Side-chain swaps in a minibinder against a bacterial DUF2780 domain-containing protein

The binder covers a mostly helical surface of a bacterial DUF2780 domain-containing protein, where leucines, methionines and alanines lie among polar and charged residues. It is a 64-residue minibinder and meets this surface mainly through its third helix.

Target sequence: MELIQMLTSQLGVSEEQAKGGSGLLFKLAKDKLDDGEFGQLAGAIPQIESLIDAAPETGGGMAGALGGLASSLGGDAGKLGTMATLASGFQSLKLNPAMASKFAPVIMSFVQSQGGEGLQELLKKAMK

Starting binder sequence: DQQFIKKLRAATRAYIEKHGFLTFDQPEVMRIVREVADEYGMDEKLTYLMFTAFFLLFEFEANQ

This is the structural model for those sequences.
Amino acid sequence: MELIQMLTSQLGVSEEQAKGGSGLLFKLAKDKLDDGEFGQLAGAIPQIESLIDAAPETGGGMAGALGGLASSLGGDAGKLGTMATLASGFQSLKLNPAMASKFAPVIMSFVQSQGGEGLQELLKKAMK
Amino acid sequence: DQQFIKKLRAATRAYIEKHGFLTFDQPEVMRIVREVADEYGMDEKLTYLMFTAFFLLFEFEANQ
């Protein structure tokens, strides 16, 4: 798959890390977007469900603990909880945050090449 | 707990201002994490996870 080759070559990650990391981001998109919006993304990426299935389990206990702490902060507790879920998943893949954050630009570029700025904006919406 | 979260958020921001987003200096990050965790009596592993969550949050906001 071209996306996995882009991730492994540009970021120097393993195939497992590329599949798991992209799966985490697409799983977030599936959870945040409605069925029509996700369907547009899935149309451009036929193997998207297999990538989502490759995503590591994000421990609910640690994410829940962060959710509790974040609620005392108010405001953007949801965004912090989302980032904590991603951080937990990338940590299980042995990806440090500097490496993990480079996944999103590569995936955005790939999605843009497949379905233009419209699909790229859908993926950005899911990350908010 | 609000003071812990605010302190850690500020510490993560300060780290990024000094080092940028392109490197993740694990020894320095662990020094920061241990200091903040000890100051507020918080679990070191939880503090580390929260540091990395703030790092990702700030990076995604900066790159949008």

Structures and binding effects alike are computed by a model rather than measured. Each mutant carries swaps in the binder and is compared with the parent, the best design so far, which at first is the starting binder.

M50I replaces a helix 3 methionine that rests against target L66. By the model's reckoning, the mutant is about as good a binder as the parent, which is retained. I50 still touches L66, while binder L46 and L49 lose their contacts with it. A branched hydrophobic side chain appears to be an adequate substitute here.

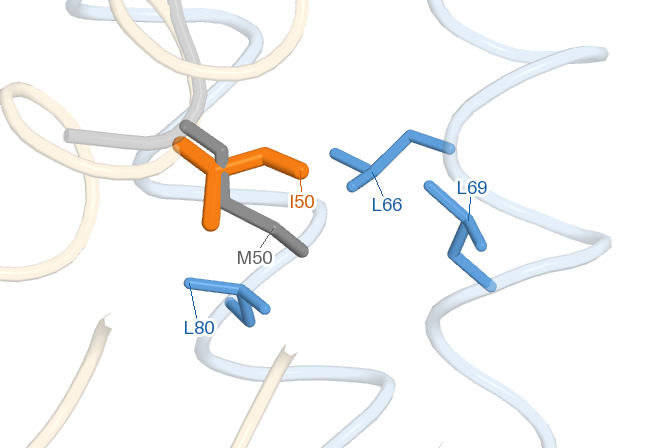
M50I near target L66, L69 and L80, with the old side chain in gray, the new one in orange and target residues in blue. Only one of the repeated predictions is pictured each time, with dashes for its possible hydrogen bonds; only those that persist from model to model count as bonds in the text.

F54D puts an aspartate in place of a helix 3 phenylalanine that lies against target L80. Introduced into the parent, the swap loosens predicted binding and is dropped. The model cannot place this mutant with confidence. A likely cause is that a charged group, costly to remove from water, now faces a leucine that the ring had covered.

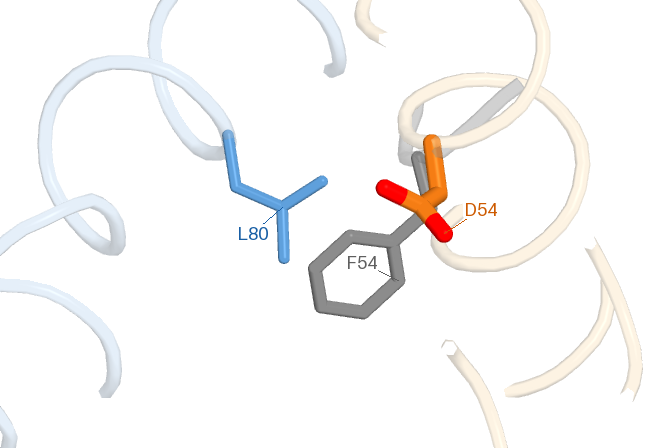
F54D beside target L80.

D1G removes the side chain of the binder's first residue, which touches target L69. In this mutant, the modelled association is about as strong as in the parent, and the swap is not kept. G1 has no stable contact, while binder Q64, at the opposite end of the chain, picks up target K128. The aspartate's contact seems dispensable.

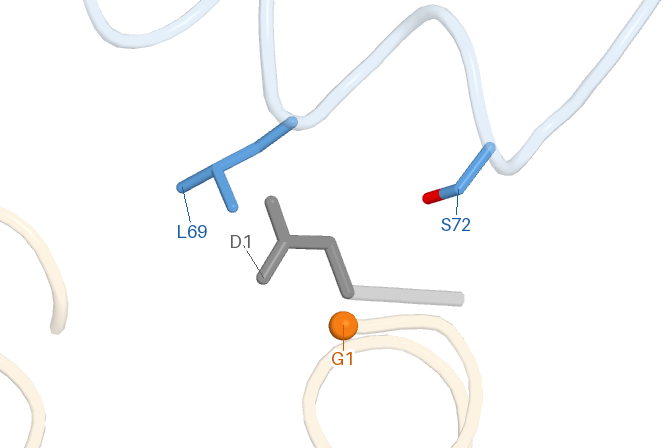
D1G with target L69 and S72.

Y48N shortens a helix 3 tyrosine that leans on target Q91. Evaluated against the target, the mutant shows a loss in predicted affinity, so Y48 stays. No reliable bound arrangement emerges. Asparagine offers less surface than tyrosine and is less suited to a helix, and either could account for the loss.

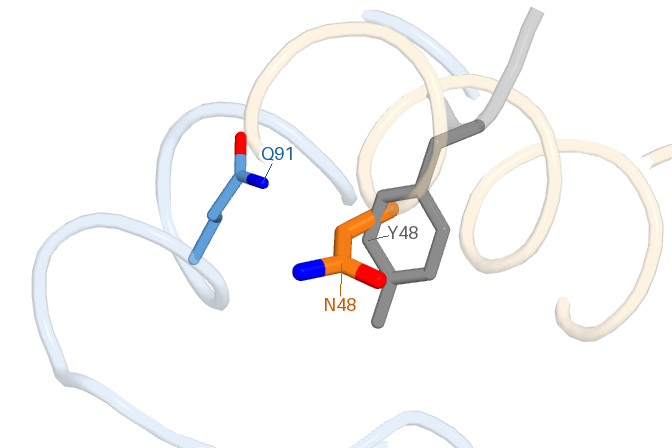
Y48N beside target Q91.

D1E/E59G alters both the terminal aspartate next to target L69 and a helix 3 glutamate that hydrogen-bonds to target S101. With the binder so modified, computed affinity holds roughly steady, and the parent stands. E1 makes no lasting contact and G59 only grazes S101. Binder L22 gains target K102 and binder A53 gains target L80, while binder L49 loses target A87 and S88. The hydrogen bond may be worth little, or these shifts may offset its loss.

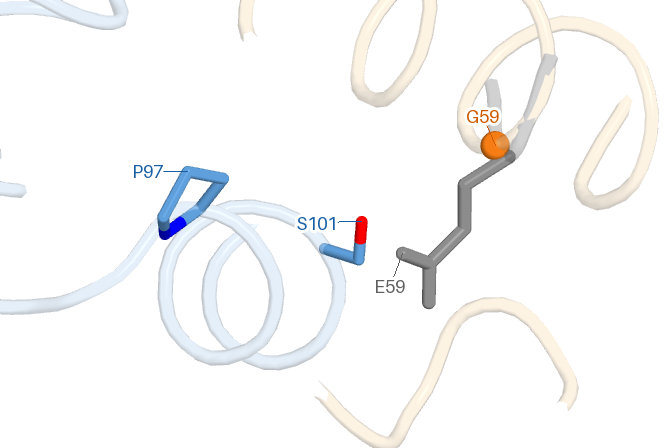
E59G with target P97 and S101.

Q2K replaces a helix 1 glutamine that touches target S72 and hydrogen-bonds to its backbone. The binder bearing it is predicted to engage the target about as tightly as the parent does, and Q2 is retained. K2 still meets S72 but without the hydrogen bond, and binder L56 loses target P97. The bond probably adds little, as is common where water can compete.

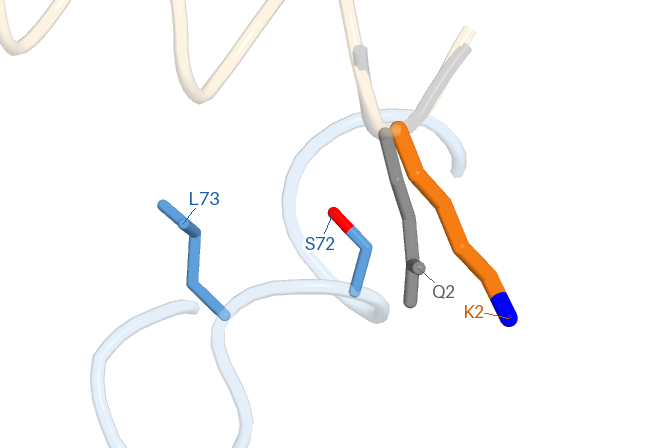
Q2K with target S72 and L73.

A53L/F60K changes two helix 3 residues, an alanine set against target M83 and A84 and a phenylalanine that also touches M83. The model rates the mutant a far weaker binder than the parent, and it is discarded. Its position on the target is uncertain. Leucine may crowd a space that fits alanine, and lysine may be a poor partner for methionine, but the two effects cannot be separated.

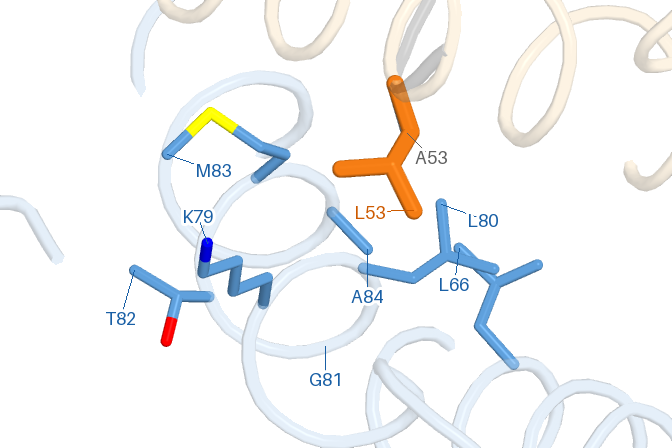
A53L, laid onto the parent's pose, with target L66 and K79 through A84.

I5V trims a helix 1 isoleucine in contact with target L69 and L73. Built into the parent, the swap roughly preserves predicted binding and is not carried forward. V5 reaches both leucines, and binder L46 gains target A65. The smaller hydrophobic side chain apparently does the same job.

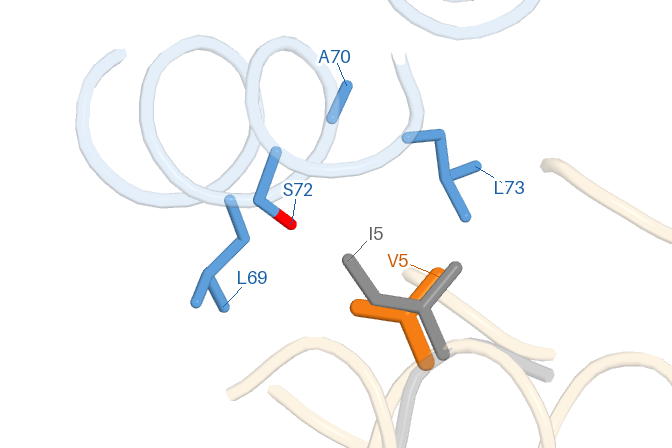
I5V with target L69, A70, S72 and L73.

F24L/L56Q alters a loop phenylalanine lying on target N96 and P97, together with a helix 3 leucine that touches target A87, P97 and S101. In this mutant, the computed association is much weaker than in the parent, and neither swap is kept. The model finds no dependable pose. Losing the ring and placing a polar amide in a largely nonpolar contact could each weaken the packing around P97, and their shares are unknown.

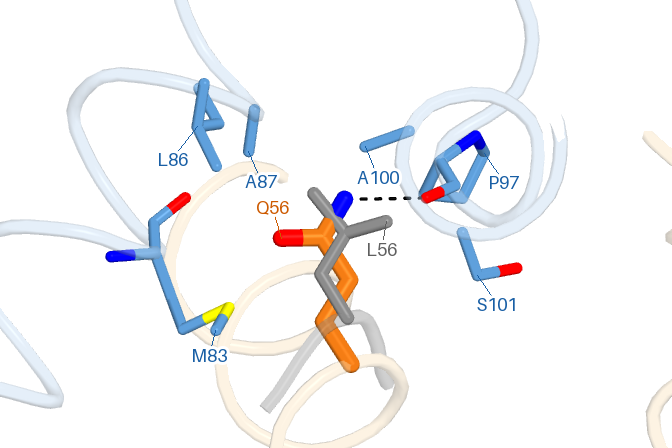
L56Q with target M83, L86, A87, P97, A100 and S101.

M50Y puts an aromatic ring in place of the methionine on target L66. The mutant shows essentially no change in predicted affinity, so the parent remains. Y50 keeps L66, reaches target L69 and hydrogen-bonds to the backbone of target A65. Together with M50I, this suggests that the position accepts several largely hydrophobic shapes, and that added contacts need not improve a design.

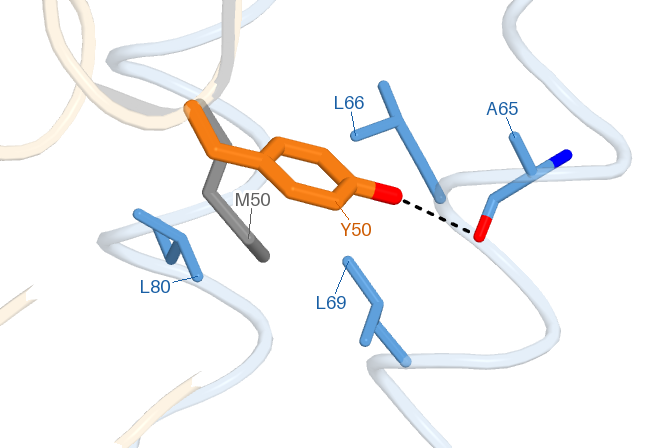
M50Y with target A65, L66, L69 and L80.

A53K/E59D replaces the alanine facing target M83 and A84 and shortens the glutamate bonded to target S101. With these swaps, computed affinity falls sharply, and the pair is dropped. The binder cannot be positioned reliably. Position 59 tolerates glycine in D1E/E59G, and both mutants that enlarge A53 fare badly, so suspicion falls on a long, charged lysine in a tight nonpolar site. Neither swap is tested alone, however.

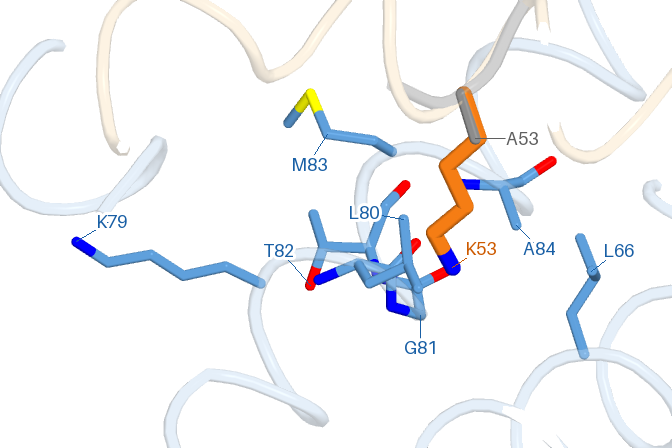
A53K, laid onto the parent's pose, with target L66 and K79 through A84.

T23P/M30E changes a loop threonine that only brushes target A98 and a helix 2 methionine with no consistent target contact. The binder bearing both is expected to engage the target about as tightly as the parent does, and neither is adopted. The new residues form no stable contacts, although binder L22 gains A98. Both positions probably lie too far outside the interface to matter much.

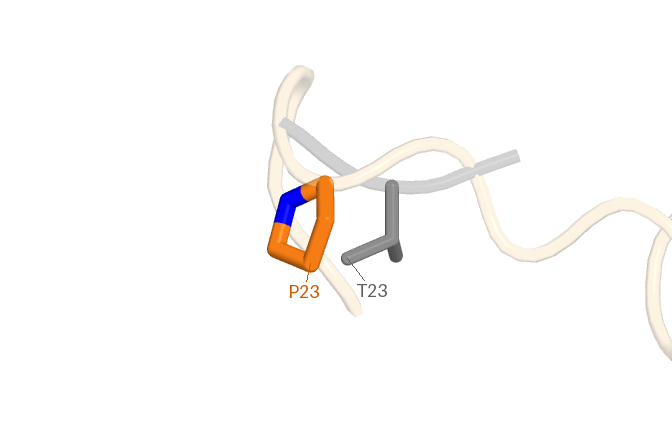
T23P, with no target residue close enough to be drawn.

F24W/T52Q enlarges the loop ring on target N96 and P97 and replaces a helix 3 threonine that also touches P97. By the model's reckoning, the mutant is a stronger binder, and it becomes the parent. W24 keeps the old contacts and extends to target A98, while Q52 spans target A87 and P97. Binder L49 moves from target A87 to A84, and binder A53 and Q64 gain target L80 and K128, respectively. Fuller coverage around P97 plausibly explains the gain, though it cannot be assigned to either swap alone.

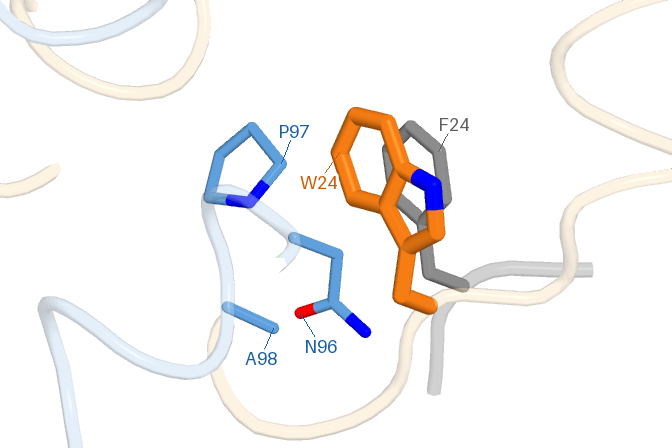
F24W with target N96, P97 and A98.

E59F replaces the glutamate, which in the new parent hydrogen-bonds to both the side chain and the backbone of target S101. Introduced into that parent, the swap tightens predicted binding and is carried forward. F59 gives up the hydrogen bonds but lies against S101 and target A104. The ring probably buries useful surface without the cost of stripping water from a charge. This fits the earlier tolerance of glycine, which hints that the glutamate contributes little.

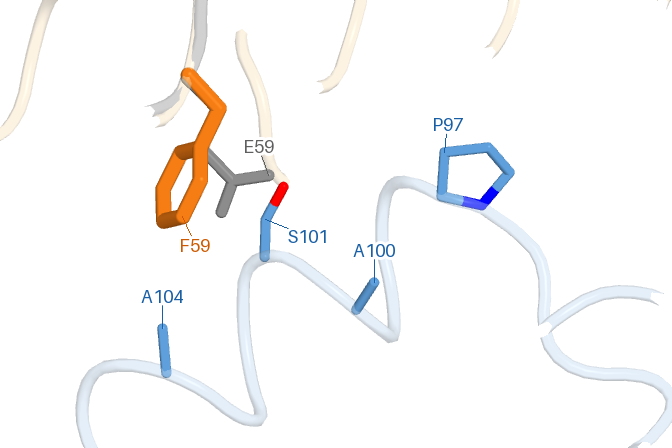
E59F with target P97, A100, S101 and A104.

D1S changes the terminal aspartate, which has no stable target contact in the current parent. In this mutant, the modelled association is stronger, and it becomes the parent. S1 has no stable contact either, so the contacts do not explain the gain. Glycine also removes the charge yet makes little difference in the starting binder, which cautions against a simple electrostatic reading.

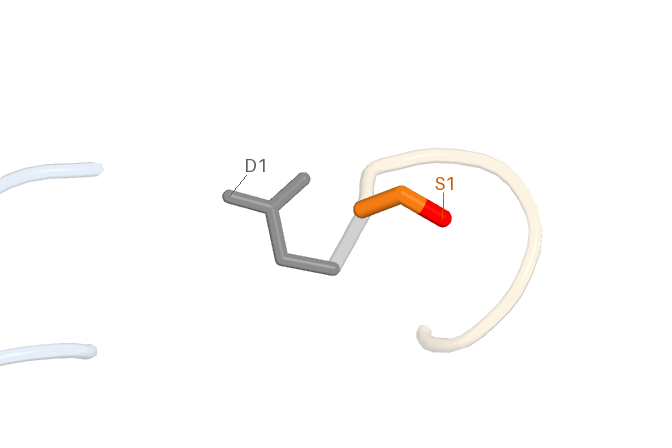
D1S, with no target residue near enough to be shown.

F55I replaces a helix 3 phenylalanine resting on target P97 and A98. Evaluated against the target, the mutant shows about the same predicted affinity, and F55 stays. I55 touches only P97. Binder F21 loses its backbone hydrogen bond to target S101, and binder A53 loses target L80. In exchange, binder L49 gains target A87 and S88, and binder Q52 trades A87 for a hydrogen bond to target Q91. These changes seem to cancel.

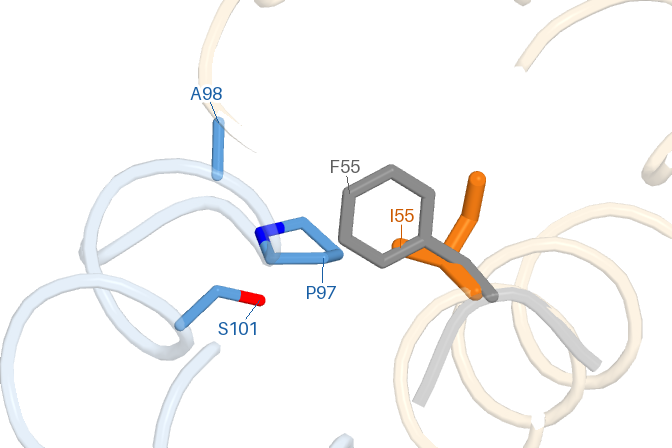
F55I with target P97, A98 and S101.

The best design overall is D1S/F24W/T52Q/E59F. It is predicted to bind far better than the starting binder, and its interface is modelled with confidence.

Final binder sequence: SQQFIKKLRAATRAYIEKHGFLTWDQPEVMRIVREVADEYGMDEKLTYLMFQAFFLLFFFEANQ

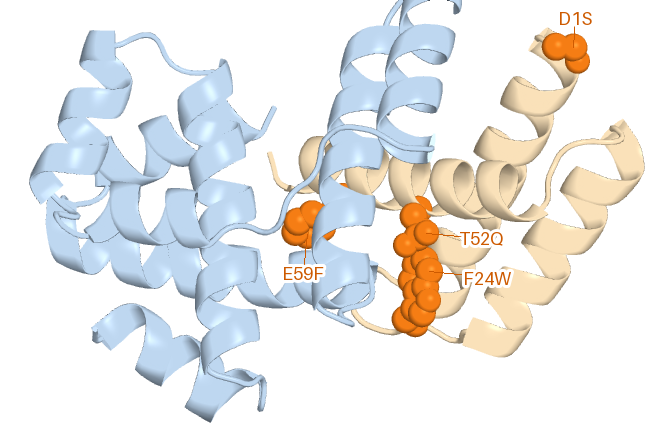
The final complex, with the target in pale blue, the binder in pale orange and the side chains that differ from the start as orange spheres.

The predictions favor a binder whose third helix presents a hydrophobic face, with L49, A53, F54, L56, L57 and F60 covering the patch around target L66, L80, M83, A84, L86 and A87. They favor keeping F54 and Y48 over the short polar replacements tried, although Y48 is not among the final contacts. Evidence from paired swaps, which is less direct, points to a small residue at binder position 53 and hydrophobic ones at 56 and 60. Along target N96 to A104, the preferred arrangement is tryptophan at binder position 24 together with glutamine at 52, and phenylalanine rather than glutamate at 59. Binder positions 5, 50 and 55 accept the other hydrophobic side chains tried, and serine is favored at position 1 for no evident structural reason. The predictions argue against charged or polar groups in the middle of the hydrophobic face and against added bulk at position 53, and they give little reason to pursue side-chain hydrogen bonds for their own sake.